Mutations in an antibody Fv modelled against a DUF4160 protein

The target is a DUF4160 domain-containing protein from Alphaproteobacteria. The modelled site lies mainly along the helix at the C-terminal end of the sequence shown, with contributions from an N-terminal strand and nearby loops. All structures and binding changes here are computed, not measured.

Target sequence: MPVIFRQDGFRFFFYSNEGSPLEPIHVHVRKGEGDAKFWLSPVGLAASDGFDARTLRQLEKIVQDRATFIERAWHEHFG

Starting antibody: VH: QITLKESGPTLVKPTQTLTLTCTFSGFSLATSRGSDSWIRQPPGKALEWLALISFYDRKINNPSLKSRLTVTKDTSKNQVVLTMTNMDPVDTATYYCARFKGDGPLHYWGQGTLVTVSS VL: DIQMTQSPSSLSTSVGDRVTITCRASQGIDKYLAWYQQKPGKAPKLLIYEASKLESGVASRFSGSGSGTDFTFTISSLQPEDVATYFCQQYLYDPLTFGQGTKLEIK

Here is the predicted structure of the unmutated complex.
């Protein structure tokens, strides 16, 4: 499970591709017991557990600020 | 081989709207993942990134140019189009389109087109 | 926005000399830094990506190093055809940003 980057104690990563067809472009986020999933096109929350609303807004801004980088990493990982 | 070519007017009057087209050869925008950028360079000055549009139609404009920029994609013509409103002499520059390659940044560049803004 | 500051802004040196150009990011960009060469009247050419990886077909006299905020570009032995402007670019954060460039000339 490749970590794309870390910021503020959060890990941003992709799960290994286990199926076909691939889901729409997205990124997973983890810190401690908290998990979230964000879509990239457009950027938005897909699912979360264990993060409060303020944290989810912070995470969305991080995903927005690095969206081009995350999209490129997605293409490199999933082809 | 992948090539990019900018086309559009070379002379624009102040306040007019500039429309530039980047035409791609050697691959299909409809099926090739990646993202495409517009960059400009005033004569003798630094490069400035203007806008990006991705395969997923994700769009980003340089915030310093606010709402002057619109970037669109026409996959049936294999083209990306930049529209820039309210042109001013300070916007005189060579305009490039460029594309990311795999794990690298902007590998593919067009030859550029000089746009002069003058009355 | 991430500001990219290059040093020096211009450099004049002799064929065969070692050239060093630096680039500083206003905040950490990990290794996601590229170096481009631009000859007069031409489009930029990618030389180095991920701070230190040489792009295919690029001469081995070009190299790069660094991570985080401080990056270095080196030409081990300057050749006449290396007269150009060199610039860095970060590609971790949106919007993508370029350094101001370093104009390299031969004495």
């Amino acid at each position: 499970m490749p970590v794309i980057f870390r910021q503020d104690g959060f890990r941003f990563f992709f799960y290994s591709n286990e199926g076909s067809p691939l889901e729409p472009i997205h990124v997973h986020v983890r810190k401690g017991e908290g998990d979230a999933k964000f879509w990239l096109s457009p950027v938005g929350l897909a699912a979360s557990d264990g993060f409060d609303a303020r944290t989810l807004r912070q995470l969305e801004k991080i995903v927005q600020d690095r969206a081009t980088f995350i999209e490129r990493a997605w293409h490199e990982h999933f082809g | 081989q992948i090539t990019l070519k900018e086309s559009g007017p070379t002379l624009v009057k102040p306040t007019q709207t500039l429309t530039l087209t980047c035409t791609f050869s050697g691959f299909s925008l409809a099926t090739s993942r990646g993202s495409d950028s517009w960059i400009r360079q005033p004569p003798g000055k630094a490069l400035e990134w203007l806008a990006l549009i991705s395969f997923y139609d994700r769009k980003i404009n340089n915030p310093s140019l606010k709402s002057r920029l619109t970037v669109t994609k026409d996959t049936s013509k294999n083209q990306v189009v930049l529209t820039m409103t309210n042109m001013d002499p300070v916007d005189t520059a060579t305009y490039y389109c460029a594309r990311f390659k795999g794990d690298g940044p902007l590998h593919y560049w067009g030859q550029g087109t000089l746009v002069t803004v003058s009355s | 926005d991430i500001q990219m500051t290059q040093s020096p802004s211009s450099l004049s040196t002799s064929v065969g000399d070692r050239v060093t150009i630096t680039c500083r990011a206003s905040q950490g960009i990990d290794k996601y830094l590229a170096w481009y060469q631009q000859k007069p009247g031409k489009a930029p050419k990618l030389l180095i990506y991920e701070a230190s990886k040489l792009e295919s077909g690029v001469a081995s006299r070009f190299s790069g190093s660094g991570s985080g905020t401080d990056f270095t570009f080196t030409i081990s032995s300057l050749q006449p055809e290396d007269v150009a402007t060199y610039f860095c670019q970060q590609y971790l954060y949106d919007p993508l940003t370029f350094g101001q460039g370093t104009k390299l000339e031969i004495k």

Numbering is sequential along each chain. In the starting model, light-chain CDR-L3 meets the helix around target Asp65 to Phe69, while the heavy-chain loops follow it from target Ala67 to Glu76. Each step is made on, and compared with, the best design so far, called the incumbent.

Step 1. The predicted consequence of light-chain Asp94Ser is preserved binding. In CDR-L3, the aspartate packs against target Thr68 and hydrogen-bonds to its side chain and to the backbone of target Ala67 and Thr68. Serine keeps only a bond to Thr68 and the existing backbone-to-backbone bond with target Asp65. The negative charge appears dispensable, but the starting design remains the incumbent.

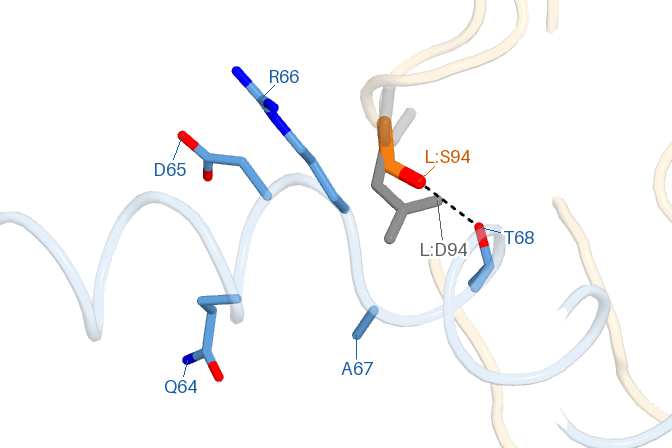
Light-chain Asp94Ser near target Asp65, Ala67 and Thr68, with the old side chain gray, the new one orange and target residues blue. In every panel, a dashed line is a polar contact in that particular model; only those that persist from model to model count as bonds in the text.

Step 2. Light-chain Asp94Met likely disfavors complex formation, and by a large margin. The variant cannot be placed reliably on the target, so its contacts are unknown. Methionine is longer than aspartate and a poor hydrogen-bond partner, which plausibly makes it a bad fit beside target Thr68. The mutation is dropped.

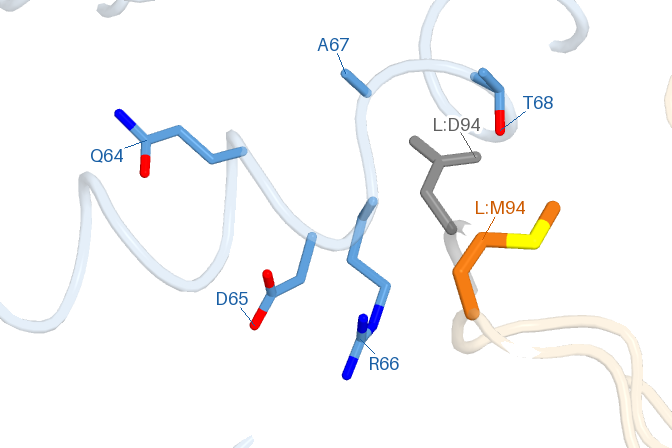
Light-chain Asp94Met with target Gln64 through Thr68.

Step 3. Light-chain Tyr93Arg weakens predicted affinity for the target and is discarded. This CDR-L3 tyrosine rests against target Asp65 and Arg66 and hydrogen-bonds to the latter. The variant yields no trustworthy arrangement, so repulsion between the new arginine and target Arg66 is only a possible explanation.

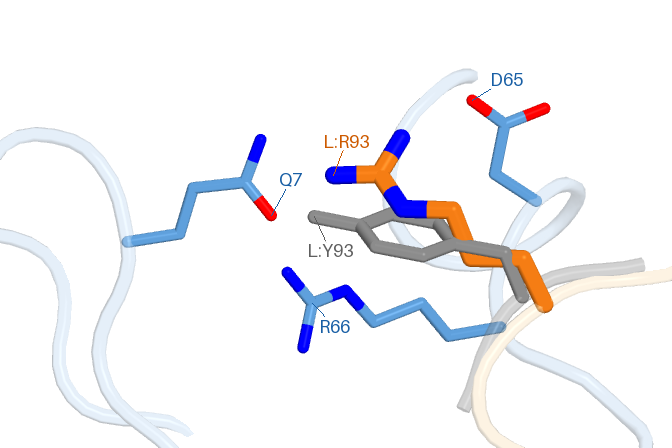
Light-chain Tyr93Arg with target Gln7, Asp65 and Arg66.

Step 4. The computed result of heavy-chain Phe100Tyr is essentially unchanged binding. The CDR-H3 phenylalanine touches target Thr68 and Arg72, whereas tyrosine touches only Thr68. Heavy-chain Asp103 loses a backbone hydrogen bond to target Glu76, while heavy-chain Arg58 gains contact with target Ser41. These shifts may offset each other, and the incumbent stands.

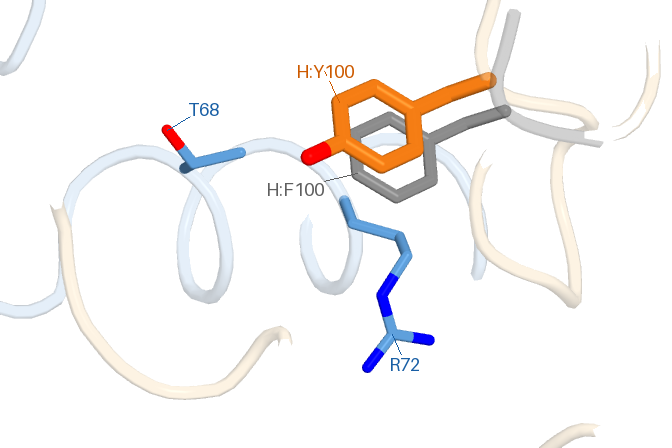
Heavy-chain Phe100Tyr beside target Thr68 and Arg72.

Step 5. Heavy-chain Arg33Lys likely leaves complex formation unaffected. The CDR-H1 arginine lies against target His75 and hydrogen-bonds to the backbone of target Gly79. Lysine keeps the packing without the bond, suggesting that the bond contributes little. The incumbent keeps arginine.

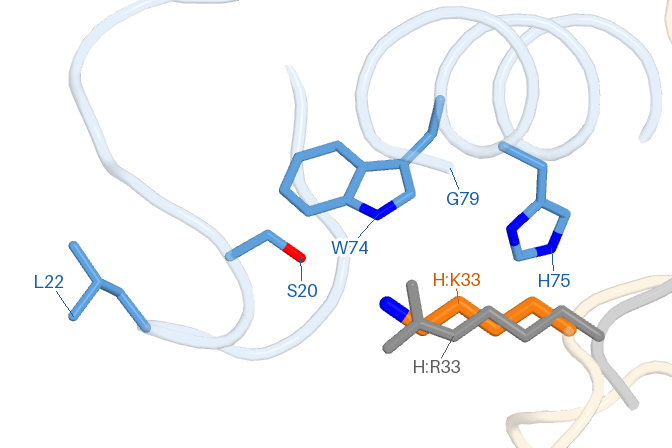
Heavy-chain Arg33Lys near target Trp74, His75 and Gly79.

Step 6. Heavy-chain Arg33His leaves modelled affinity about where it is. Histidine also gives up the bond to target Gly79, but both packs against and hydrogen-bonds to target His75. All three residues at this position touch His75, and a long cationic side chain seems unnecessary. The mutation is not carried forward.

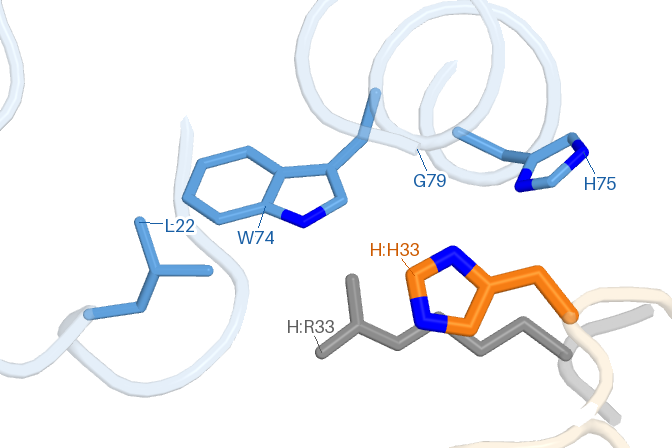
Heavy-chain Arg33His near target Leu22, His75 and Gly79.

Step 7. The expected consequence of heavy-chain Arg58Thr is weakened binding. The CDR-H2 arginine stretches across target Ala67 and Thr68, hydrogen-bonds to Thr68 and forms a salt bridge with target Glu71. Threonine instead touches target Leu40, Ser41 and Glu71, with a hydrogen bond to Glu71, and CDR-H3 loses contacts with target Thr68 and Glu76. The short, branched side chain may let the heavy chain settle less favorably on the helix. Arginine stays.

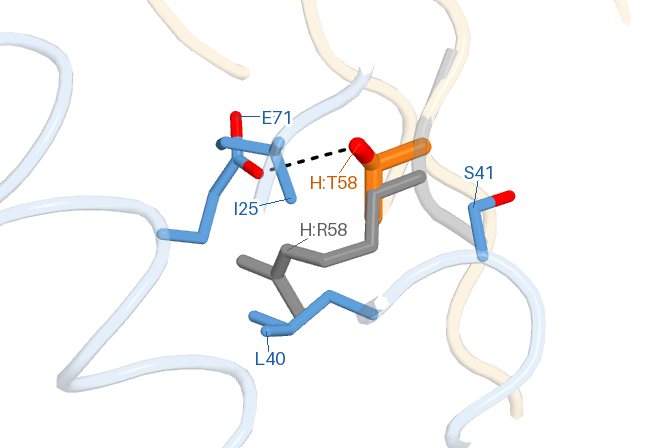
Heavy-chain Arg58Thr near target Leu40, Ser41 and Glu71, with the old binder laid onto the new pose.

Step 8. Light-chain Asp94Arg is likely to disfavor complex formation strongly and is rejected. No dependable model of this complex emerges. The mutation reverses the charge beside target Thr68, but neutral methionine also fares badly and serine is tolerated, so excess length is the simpler inference.

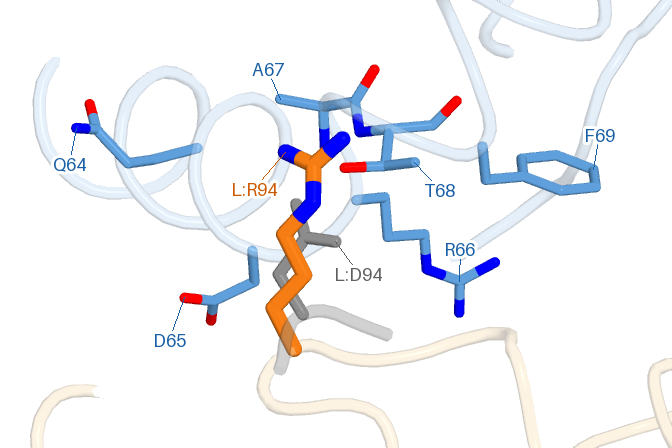
Light-chain Asp94Arg with target Gln64 through Phe69, the variant laid onto the earlier design's pose.

Step 9. Heavy-chain Leu52Lys sharply lowers predicted affinity. The CDR-H2 leucine only grazes target Thr68, and the variant's placement is too uncertain to interpret, so contacts do not explain the size of the loss. A charge here may be costly to bury or may disturb the loop. Leucine is retained.

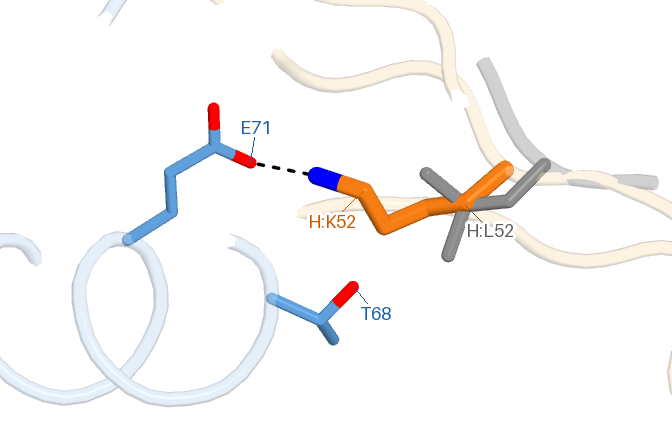
Heavy-chain Leu52Lys with target Thr68 and Glu71.

Step 10. The modelled consequence of heavy-chain Ser54Thr is strengthened binding. The CDR-H2 serine hydrogen-bonds to target Glu71. Threonine keeps that bond and adds packing against target Thr68 and Glu71, so its extra methyl group plausibly fills a small gap. Nearby hydrogen bonds rearrange, and heavy-chain Ser35 and Leu52 now rest against target Arg72 and Thr68, respectively. This variant becomes the incumbent.

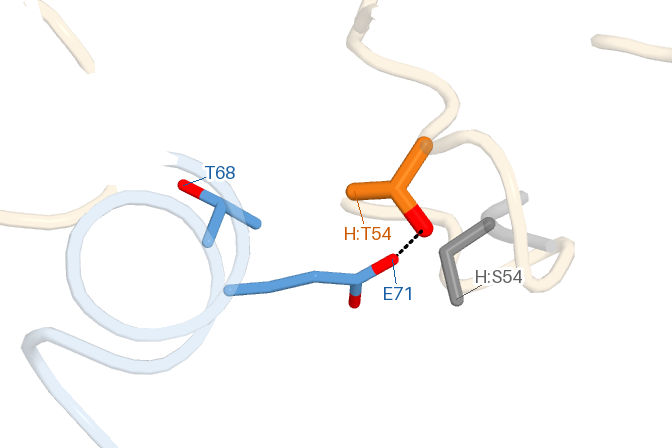
Heavy-chain Ser54Thr beside target Thr68 and Glu71.

Step 11. Heavy-chain Tyr56Leu likely favors complex formation. At this CDR-H2 position, both residues touch target Ile25, Glu71 and His75 and make a backbone hydrogen bond to Glu71. The contacts therefore do not explain the gain, although a smaller aliphatic side chain may fit the patch more easily. The mutation joins heavy-chain Ser54Thr in the incumbent.

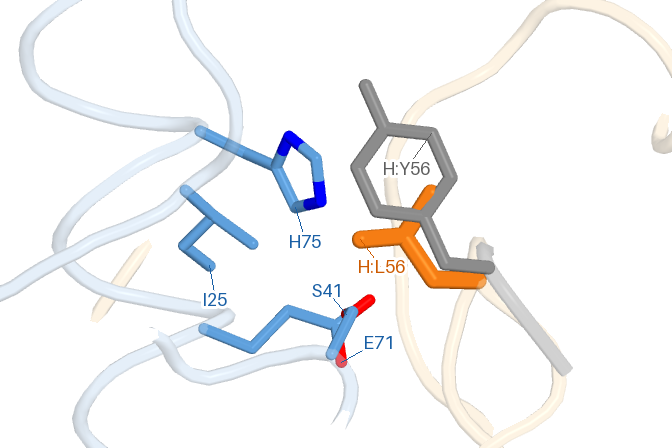
Heavy-chain Tyr56Leu among target Ile25, Ser41, Glu71 and His75.

Step 12. Light-chain Tyr93Pro improves predicted affinity for the target. In the incumbent, tyrosine touches and hydrogen-bonds to target Arg66. Proline forgoes the bond and lies against both target Asp65 and Arg66. Light-chain Tyr32 gains contact with target Phe5, while heavy-chain Leu56 leaves target Ile25 and light-chain Asp94 loses its bond to the backbone of target Thr68. Proline restricts the backbone and may hold CDR-L3 in a suitable shape. The mutation is carried forward.

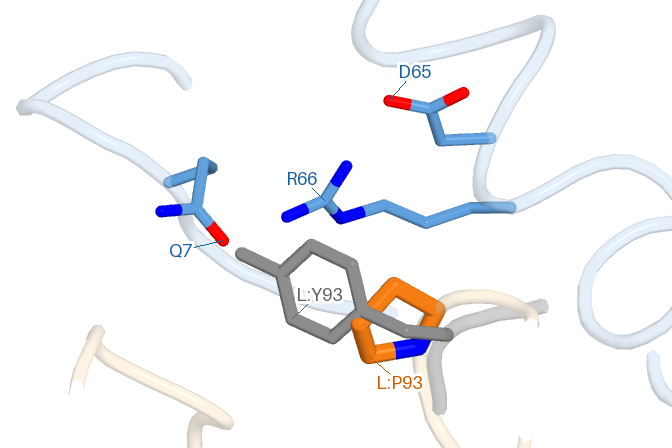
Light-chain Tyr93Pro near target Gln7, Asp65 and Arg66.

Step 13. The computed effect of light-chain Leu92Phe is greatly weakened binding. Like leucine, phenylalanine at this CDR-L3 position touches target Phe5, Arg66 and Phe69. However, light-chain Asp30 and Tyr32 lose their packing against target Phe5, and Tyr32 also loses it against target Ile4. The larger ring may push CDR-L1 away from the strand. The incumbent keeps leucine.

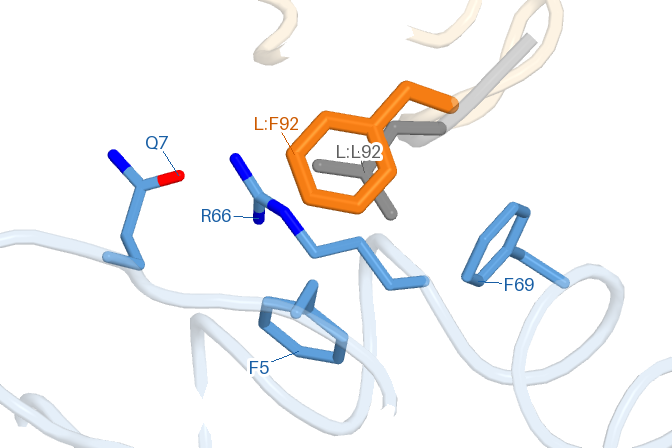
Light-chain Leu92Phe among target Phe5, Arg66 and Phe69.

Step 14. Light-chain Asp94Thr likely has little effect on complex formation. Threonine keeps the backbone-to-backbone bond with target Asp65 and trades aspartate's contacts with target Thr68 for a further bond to the Asp65 backbone. As with serine, a small polar residue seems sufficient. The incumbent is unchanged.

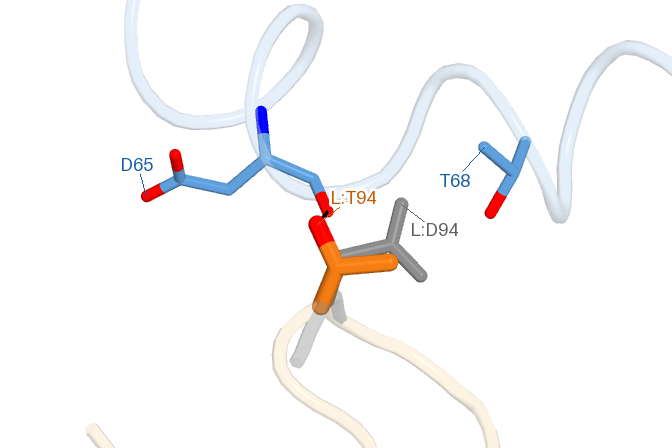
Light-chain Asp94Thr beside target Asp65 and Thr68.

Step 15. Heavy-chain Arg58Met leaves expected affinity roughly as it is. Methionine loses the salt bridge with target Glu71 and a hydrogen bond to the backbone of target Leu40, but packs against Leu40 and still covers target Ala67 and Thr68. Comparison with threonine, tested on an earlier incumbent, suggests that reach matters more than charge here. The mutation is not adopted.

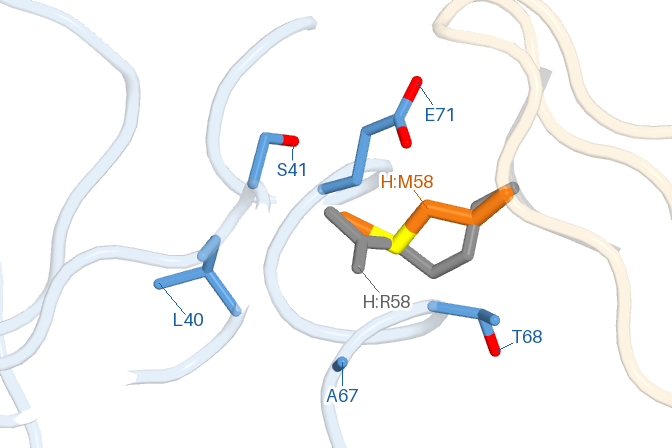
Heavy-chain Arg58Met near target Leu40, Ala67, Thr68 and Glu71.

The best design overall carries heavy-chain Ser54Thr + Tyr56Leu and light-chain Tyr93Pro. Its predicted binding is far better than that of the starting antibody, and its interface is modelled with confidence.

Final antibody: VH: QITLKESGPTLVKPTQTLTLTCTFSGFSLATSRGSDSWIRQPPGKALEWLALITFLDRKINNPSLKSRLTVTKDTSKNQVVLTMTNMDPVDTATYYCARFKGDGPLHYWGQGTLVTVSS VL: DIQMTQSPSSLSTSVGDRVTITCRASQGIDKYLAWYQQKPGKAPKLLIYEASKLESGVASRFSGSGSGTDFTFTISSLQPEDVATYFCQQYLPDPLTFGQGTKLEIK

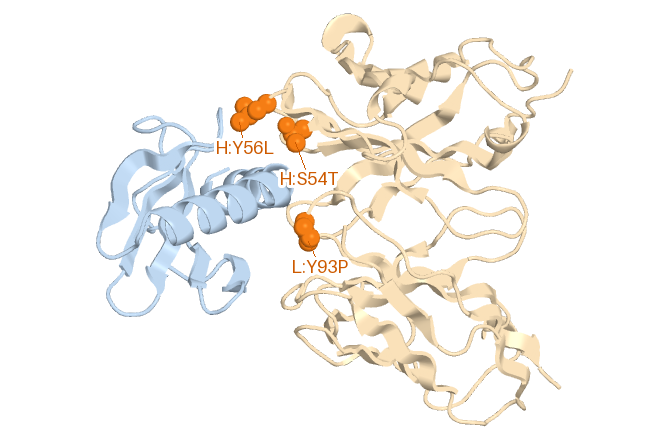
The final complex, with the target pale blue, the binder pale orange and side chains that differ from the start as orange spheres.

The predictions favor a binder that fits closely along the target helix while staying in touch with the N-terminal strand. In heavy-chain CDR-H2, they favor threonine at position 54, for packing plus a hydrogen bond to target Glu71, and leucine at 56, against target Glu71 and His75. Heavy-chain position 58 suits a long side chain, charged or not, that reaches target Ala67 and Thr68. Heavy-chain position 33 accepts arginine, lysine or histidine against target His75, and 100 accepts phenylalanine or tyrosine.

In light-chain CDR-L3, the predictions favor leucine at 92 against target Phe5 and Phe69, proline at 93 against target Asp65 and Arg66, and a small polar residue at 94. They argue against phenylalanine at light-chain 92, arginine at 93 and long side chains at 94, as well as lysine at heavy-chain 52 and shortening heavy-chain 58 to threonine.